Client: A proline sits in a loop at this site, just past two leucines and a cysteine. The target is a 4Fe-4S ferredoxin-type domain-containing protein from the TACK group.

Its sequence is: MGYKIHFFKELCDGCKVCERVCSTAHNSLVPKIKIVGELENFEAMVCVQCEKRSCVKVCDHGAIFIDEYSGSPIISQNLCTSCMKCVLACESSGLHFDSFKREIVVCDTCSQSFLCVLLCPNGALSKVILSKPTAATKSF

My starting minibinder, 70 residues long, is: GFEELVEDARRRARRNPDSEEAGEAALRVLREAAESRSIEKIEEAARVVLENGMTRKTAARIALEAFRNQ

In silico complex, binder last:
């Protein structure tokens, strides 16, 4: 059963624990989830395993595939040229450029661990069942 | 080792989940897991904080302290 991240913006205070947990767990300077905004108006920039898959469609190098279990994009770094088309095309702004590694990074669910959800101090992140065509949304 | 820290933190939380001792043990586990940069250890440490009777407020404070200076 796959899950996606849901963000409750009214609960987020911008502490960025989710960014730090993600960076730490993936040994990366650039987190796969980013919190942007200020004061009481924050947004989460993270892949939501959308149906549109603009990232796959705009990739001219065949470098992006969808993992059937998680629903997350997988980027072949051997085929990727870091052209940024997928970053610009993503409607949730869920793909990010890591300028240190010169790689595009995207949420991979931490092998279903969802560490950002587990450790969010305000409960502003949750995981929701990633529904097949007939599925209902579940809340916590 | 790491697993001894986990067991110690679980024991202290079961005894008194919101005590200073339980909180310090949970923070130690979470910091050790973070230093390892292991998804599996960080998840295990997070569950010590979340699944042993601590209040949401206590768990939030521990998470903030463990990750505020990364």
């Amino acid at each position: 059963m796959g899950y996606k991240i849901h963000f409750f913006k009214e609960l987020c205070d911008g502490c960025k624990v989710c960014e730090r947990v993600c960076s730490t767990a993936h040994n990366s300077l650039v987190p796969k989830i980013k919190i942007v905004g200020e004061l009481e108006n924050f947004e989460a920039m993270v892949c939501v395993q959308c149906e549109k898959r603009s990232c796959v469609k705009v990739c001219d190098h065949g470098a992006i595939f969808i993992d059937e279990y998680s629903g997350s994009p997988i980027i072949s770094q051997n085929l990727c040229t870091s052209c940024m088309k997928c970053v610009l095309a993503c409607e949730s702004s869920g793909l990010h450029f890591d300028s240190f590694k010169r790689e595009i990074v995207v949420c991979d669910t931490c092998s279903q661990s969802f560490l950002c959800v587990l450790l969010c101090p305000n409960g502003a992140l949750s995981k929701v069942i990633l529904s097949k065509p007939t599925a209902a949304t579940k809340s916590f | 080792g790491f697993e001894e820290l986990v067991e110690d933190a679980r024991r202290r939380a079961r005894r008194n989940p919101d005590s200073e001792e339980a909180g310090e043990a949970a923070l130690r586990v979470l910091r050790e897991a973070a230093e390892s940069r292991s998804i599996e250890k960080i998840e295990e440490a997070a569950r010590v904080v979340l699944e042993n009777g601590m209040t949401r407020k206590t768990a939030a404070r521990i998470a903030l302290e463990a990750f505020r200076n990364q």

How do they meet?

Consultant: The structures, and every verdict on whether a mutation strengthens, weakens or maintains binding, are computed rather than measured. Your proline is target Pro121, which meets Ala60 and Leu64 of binder helix 4. Further along that helix, Phe67 lies against target Val17, Arg20, Val21 and Leu119. From binder helix 3, Ile39, Ile42, Glu43 and Ala46 cover a largely nonpolar patch around target Ala25, Leu115 and Leu118. Each mutant is compared with the reference, meaning the best design so far.

Client: What does arginine in place of the binder's Lys57 do?

Consultant: Predicted affinity is about the same, so lysine stays. Neither side chain makes a lasting target contact from this helix 4 position, and the mutation preserves a long, positively charged residue.

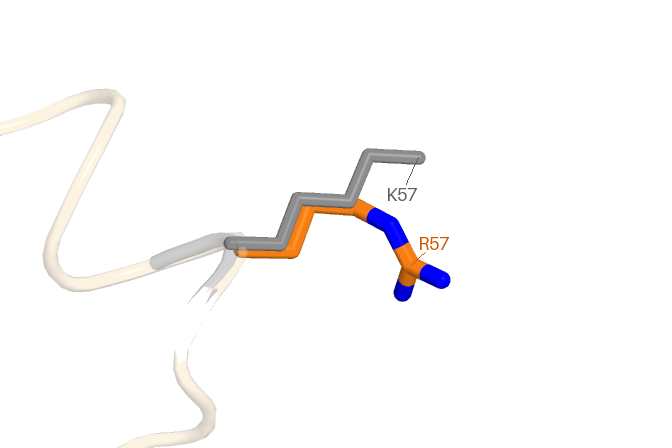
Arginine (orange) in place of binder Lys57 (gray), with no target residue, otherwise blue, near enough to draw. Each close-up shows one of several predicted models, with close polar atoms joined by dashes; only those that persist from model to model count as bonds in the text.

Client: And aspartate in place of Leu64, on helix 4?

Consultant: Computed binding goes down. Leucine rests against target Cys15 and Pro121, whereas aspartate touches Val17 and forms a salt bridge with Arg20. Binder Leu30 also leaves target Leu119. The new charge pair probably fails to repay the loss of nonpolar contact and the cost of stripping water from a carboxylate.

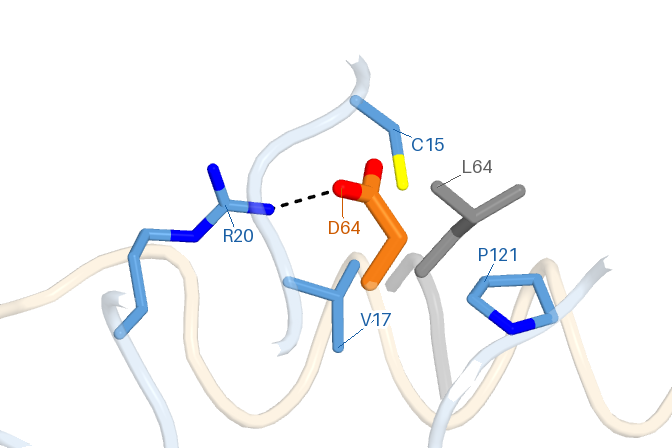
Aspartate in place of binder Leu64, with target Cys15, Val17, Arg20 and Pro121.

Client: What about asparagine in place of Phe67?

Consultant: That mutant scores far below the reference. Phenylalanine spans target Val17, Arg20, Val21 and Leu119, and has a backbone hydrogen bond with Arg20. With asparagine, the binder cannot be placed reliably, which suggests that a small polar group cannot replace the ring as an anchor.

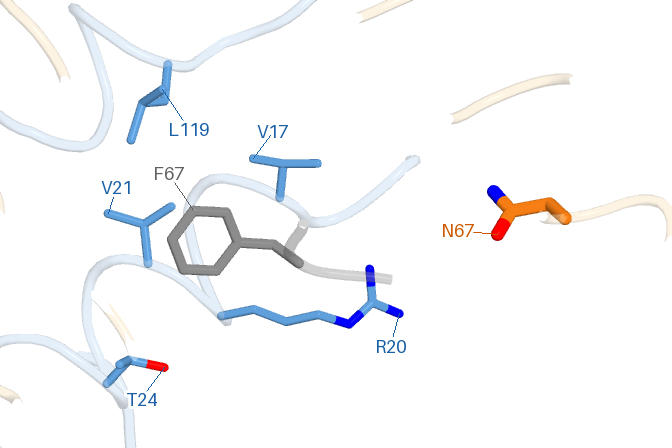
Asparagine in place of binder Phe67, laid onto the earlier pose, with target Val17, Arg20, Val21, Thr24 and Leu119.

Client: On helix 3, how does isoleucine in place of Glu43 fare?

Consultant: Predicted affinity is lower. Both residues touch target Ser113 and Leu115, but only glutamate hydrogen-bonds to the serine. Binder Ile42 gains target Thr24, while binder Leu30, Ile39 and Ala46 each lose contact with a target leucine. This spot seems to favor a hydrogen-bond acceptor over extra hydrophobicity.

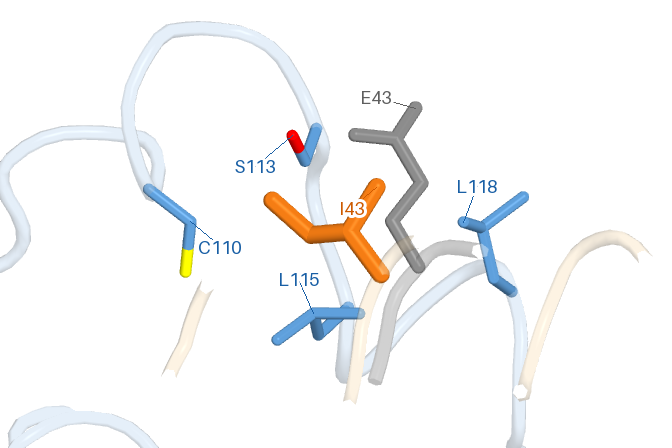
Isoleucine in place of binder Glu43, with target Cys110, Ser113, Leu115 and Leu118.

Client: What happens with tyrosine in place of Arg56, on helix 4?

Consultant: Computed binding goes down sharply. The binder adopts a different pose, although neither residue holds a steady contact with the target. Direct contacts therefore leave the drop unexplained.

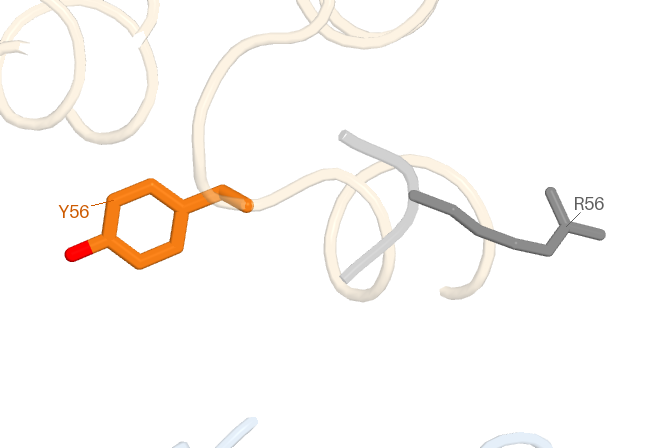
Tyrosine in place of binder Arg56, with the old binder laid onto the new pose and no target residue near enough to draw.

Client: And lysine in place of Arg47?

Consultant: It scores about level with the reference and is not adopted. This helix 3 arginine only grazes target Leu118, and lysine keeps the charge without a steady contact, so there is apparently little to lose.

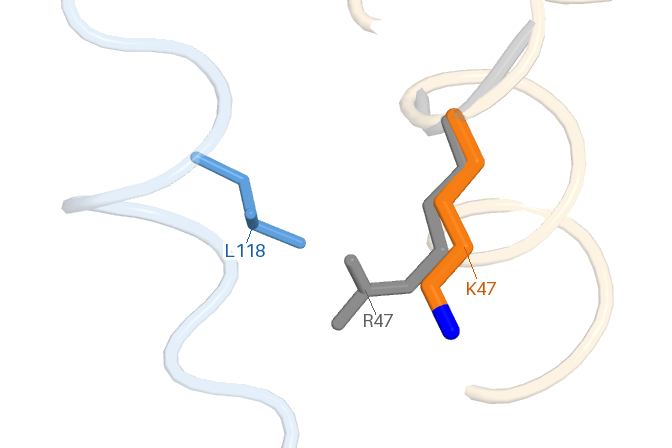
Lysine in place of binder Arg47, with target Leu118.

Client: How about valine in place of Ala63, on helix 4?

Consultant: It is expected to reduce affinity. Alanine just brushes target Val17 and Leu119, and valine sits more fully against Leu119. Elsewhere, binder Ile39 and Glu43 gain contacts, but Leu30, Arg37 and Ile42 lose some, and binder Arg47 nears the like charge of target Lys127. The added bulk may disturb the surrounding fit.

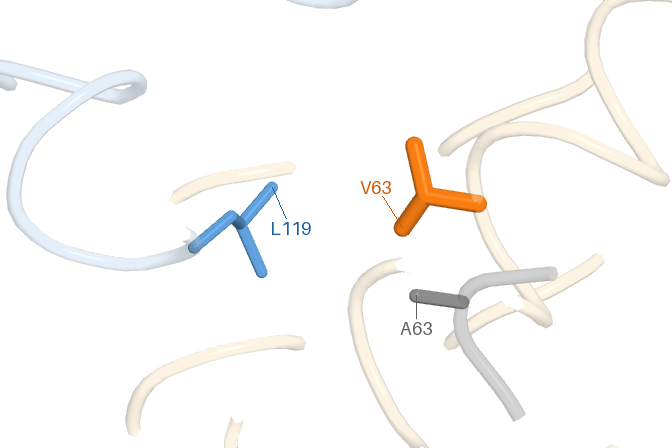
Valine in place of binder Ala63, with target Leu119 and the old binder laid onto the new pose.

Client: And valine in place of Ala60?

Consultant: Predicted affinity is much lower. Valine meets target Pro121 as alanine does, but binder Leu64 loses that proline and Leu30 loses target Leu119. Binder Arg37 gains a hydrogen bond to target Asn27, and binder Arg47 reaches Leu118, evidently without compensating. A branched side chain may prop helix 4 away from the rigid proline ring.

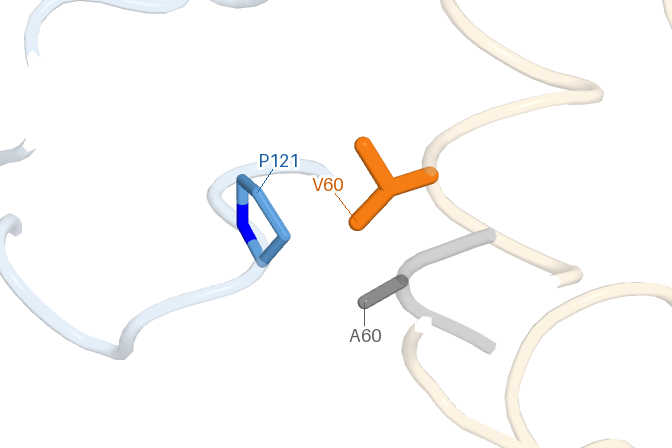
Valine in place of binder Ala60, with target Pro121.

Client: What does alanine in place of Ile39 do?

Consultant: Computed binding goes down. From helix 3, isoleucine nestles among target Ala25, Cys110 and Leu115, while alanine only skims Ala25 and Leu115. A methyl group is probably too small to fill that nonpolar space.

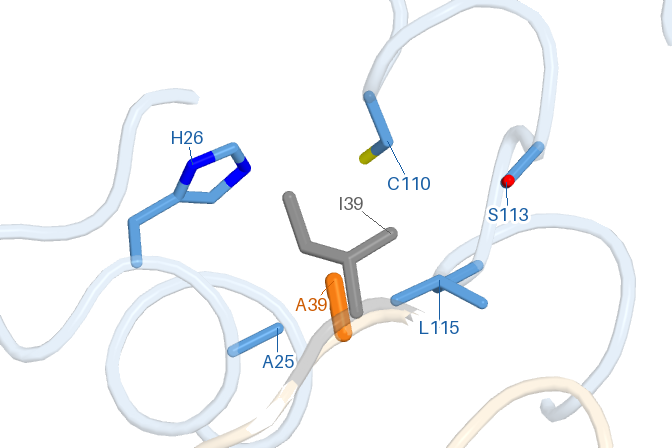
Alanine in place of binder Ile39, with target Ala25, His26, Cys110, Ser113 and Leu115.

Client: And glycine in place of Ala60?

Consultant: Computed binding goes up, and this mutant becomes the reference. Where alanine presses on target Pro121, glycine lightly touches Val17, Leu119 and Pro121. Binder Arg56 now hydrogen-bonds to the backbone of target Leu118 and Cys120, and binder Arg47 settles against Leu118. In exchange, binder Leu64 loses target Cys15 and Pro121, and Leu30 loses Leu119. Removing the methyl plausibly lets this end of helix 4 approach the target backbone, which also fits the result with valine.

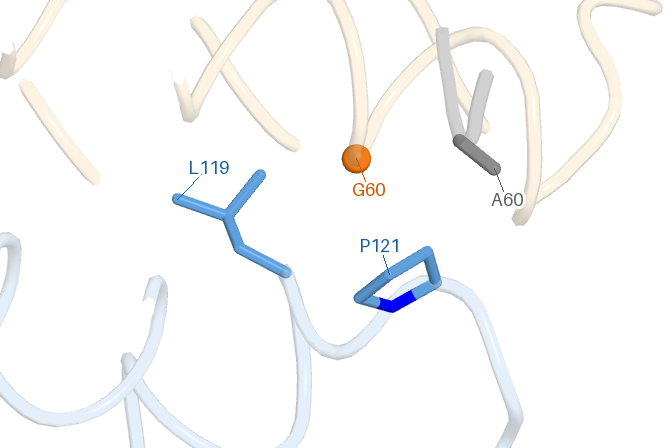
Glycine in place of binder Ala60, with target Leu119 and Pro121.

Client: With Gly60 carried forward, what about valine in place of Ile42?

Consultant: Predicted affinity is essentially unchanged, and isoleucine stays. The shorter helix 3 residue keeps target Leu115 but gives up Ala25, while binder Ile39 picks up target His26. Either branched nonpolar residue seems adequate.

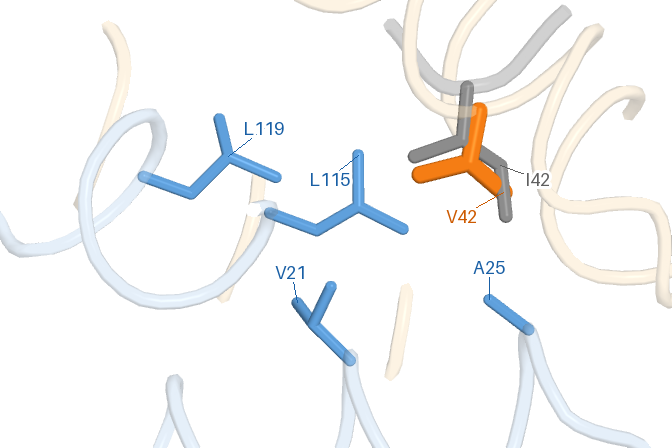
Valine in place of binder Ile42, with target Val21, Ala25, Leu115 and Leu119.

Client: How does phenylalanine in place of Arg56 fare?

Consultant: It scores far below the reference. Arginine there hydrogen-bonds to the backbone of target Val117, Leu118 and Cys120, and the mutant has no dependable bound arrangement. A phenyl ring cannot donate those bonds. Since tyrosine also fares badly in a design lacking them, aromatic shape may be a further problem.

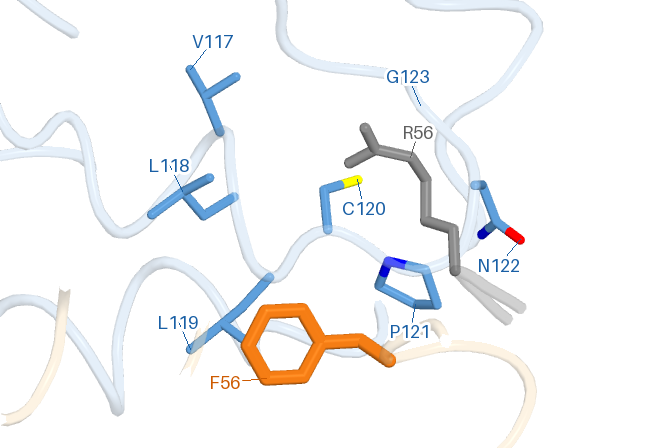
Phenylalanine in place of binder Arg56, laid onto the earlier pose, with target residues Val117 through Gly123.

Client: And valine in place of Arg47?

Consultant: Computed binding holds about steady, so the reference stands. Arginine leans on target Leu118 but lies near the positive Lys127, and valine engages neither. Losing a useful contact and relieving a repulsion may roughly cancel.

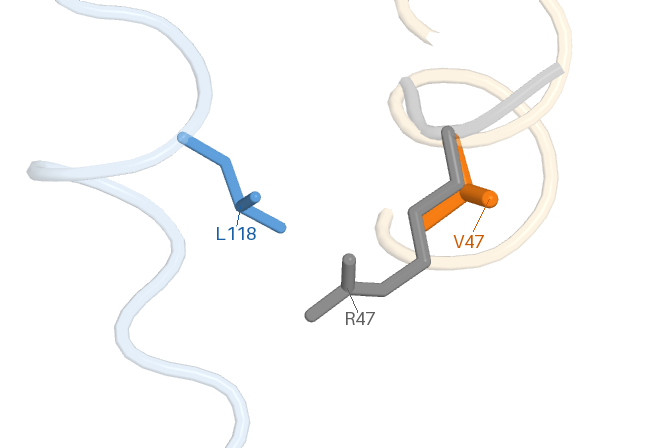
Valine in place of binder Arg47, with target Leu118.

Client: What about isoleucine in place of Lys57?

Consultant: That mutation is expected to reduce affinity greatly. In this reference, lysine hydrogen-bonds to target Asn122, whereas isoleucine finds no steady partner. Binder Arg56 loses its bond to target Leu118, and binder Leu64 parts from Arg20. New contacts, binder Leu64 with target Cys15 and Phe67 with Leu119, apparently cannot compensate. A branched nonpolar residue may unsettle the polar network here.

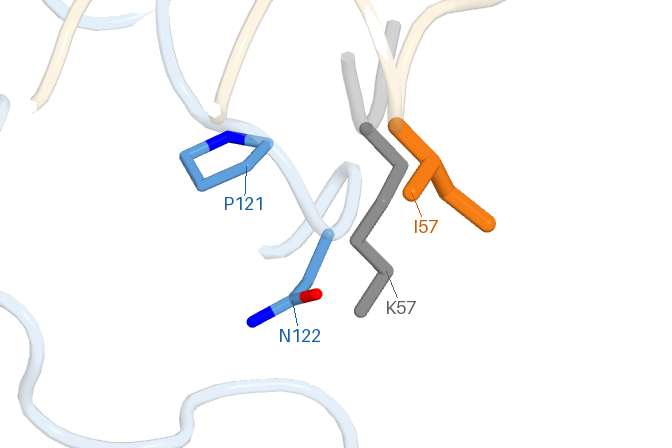
Isoleucine in place of binder Lys57, with target Pro121 and Asn122.

Client: And glutamine in place of Arg56?

Consultant: Predicted affinity is higher, so Gln56 joins Gly60 in the reference. Glutamine keeps the hydrogen bonds to the backbone of target Val117, Leu118 and Cys120, though binder Leu64 loses its contacts with target Arg20. The contacts alone do not explain the gain. Perhaps a shorter, neutral side chain makes the same bonds at a lower cost in lost flexibility and hydration.

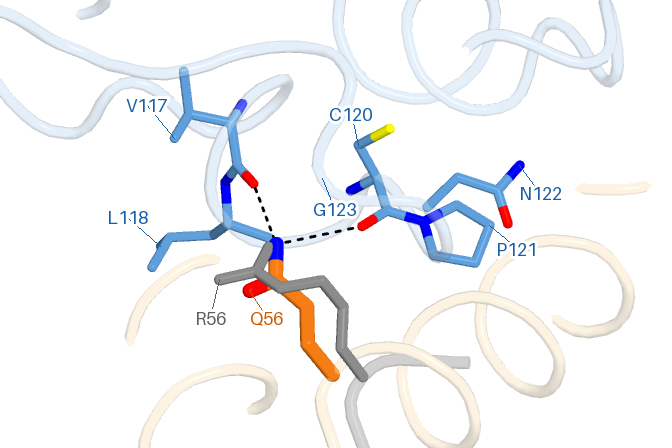
Glutamine in place of binder Arg56, with target Val117, Leu118, Cys120, Pro121, Asn122 and Gly123.

Client: What does threonine in place of Lys57 do?

Consultant: Computed binding goes down steeply. Lysine now only grazes target Pro121, yet the mutant has no trustworthy pose, and so light a contact hardly explains that. Threonine and isoleucine both branch near the backbone and lack charge, unlike the tolerated arginine, so helix stability or positive charge may matter.

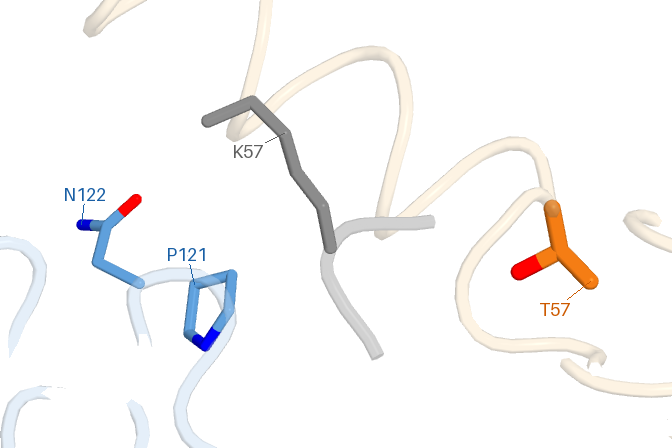
Threonine in place of binder Lys57, laid onto the earlier pose, with target Pro121 and Asn122.

Client: And threonine in place of Arg61?

Consultant: It scores about even with the reference, which keeps arginine. Both residues merely brush target Pro121 from helix 4, suggesting a peripheral position. Binder Gln56 loses its bond to the target Leu118 backbone without an evident penalty.

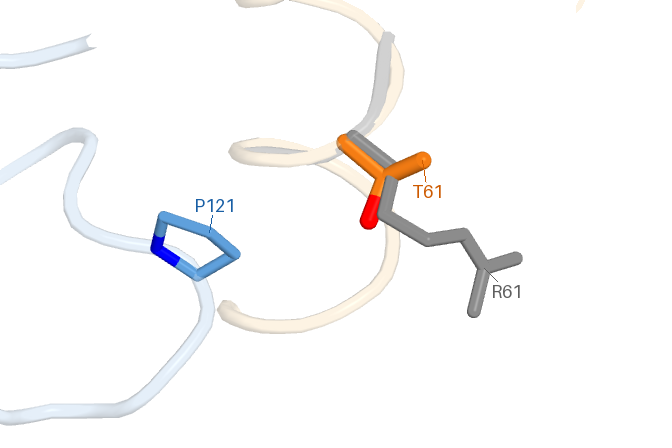
Threonine in place of binder Arg61, with target Pro121.

Client: Which design comes out best overall?

Consultant: The one with glutamine in place of Arg56 and glycine in place of Ala60. Its predicted affinity is far higher than the starting design's, and its interface is modelled with confidence.

Its sequence is: GFEELVEDARRRARRNPDSEEAGEAALRVLREAAESRSIEKIEEAARVVLENGMTQKTAGRIALEAFRNQ

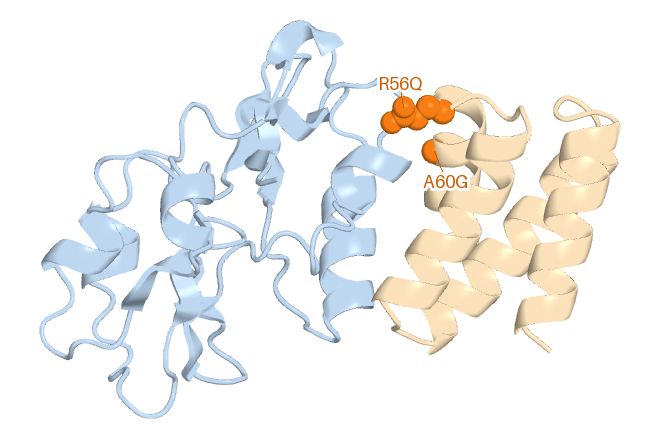
The final complex, with the target pale blue, the binder pale orange and the side chains that differ from the start as orange spheres.

Client: So what does this target want from a binder?

Consultant: The predictions favor nonpolar contact from helices 3 and 4, supported by well-placed hydrogen bonds. On helix 3, that means a sizeable hydrophobic residue at 39 for target Ala25, Cys110 and Leu115, isoleucine or valine at 42, and glutamate at 43 for target Ser113. Binder positions 47 and 61 tolerate the replacements tried.

On helix 4, they favor phenylalanine at 67 against target Arg20, Val21 and Thr24, leucine at 64 against Val17, and small residues between the two proteins, namely alanine at 63 and glycine at 60. Position 56 does best with glutamine bonding to the target backbone, and 57 with lysine or arginine. They disfavor aromatic rings at 56, isoleucine or threonine at 57, added bulk at 60 or 63, aspartate at 64, a nonpolar residue at 43, and shrinking the anchors at 39 and 67.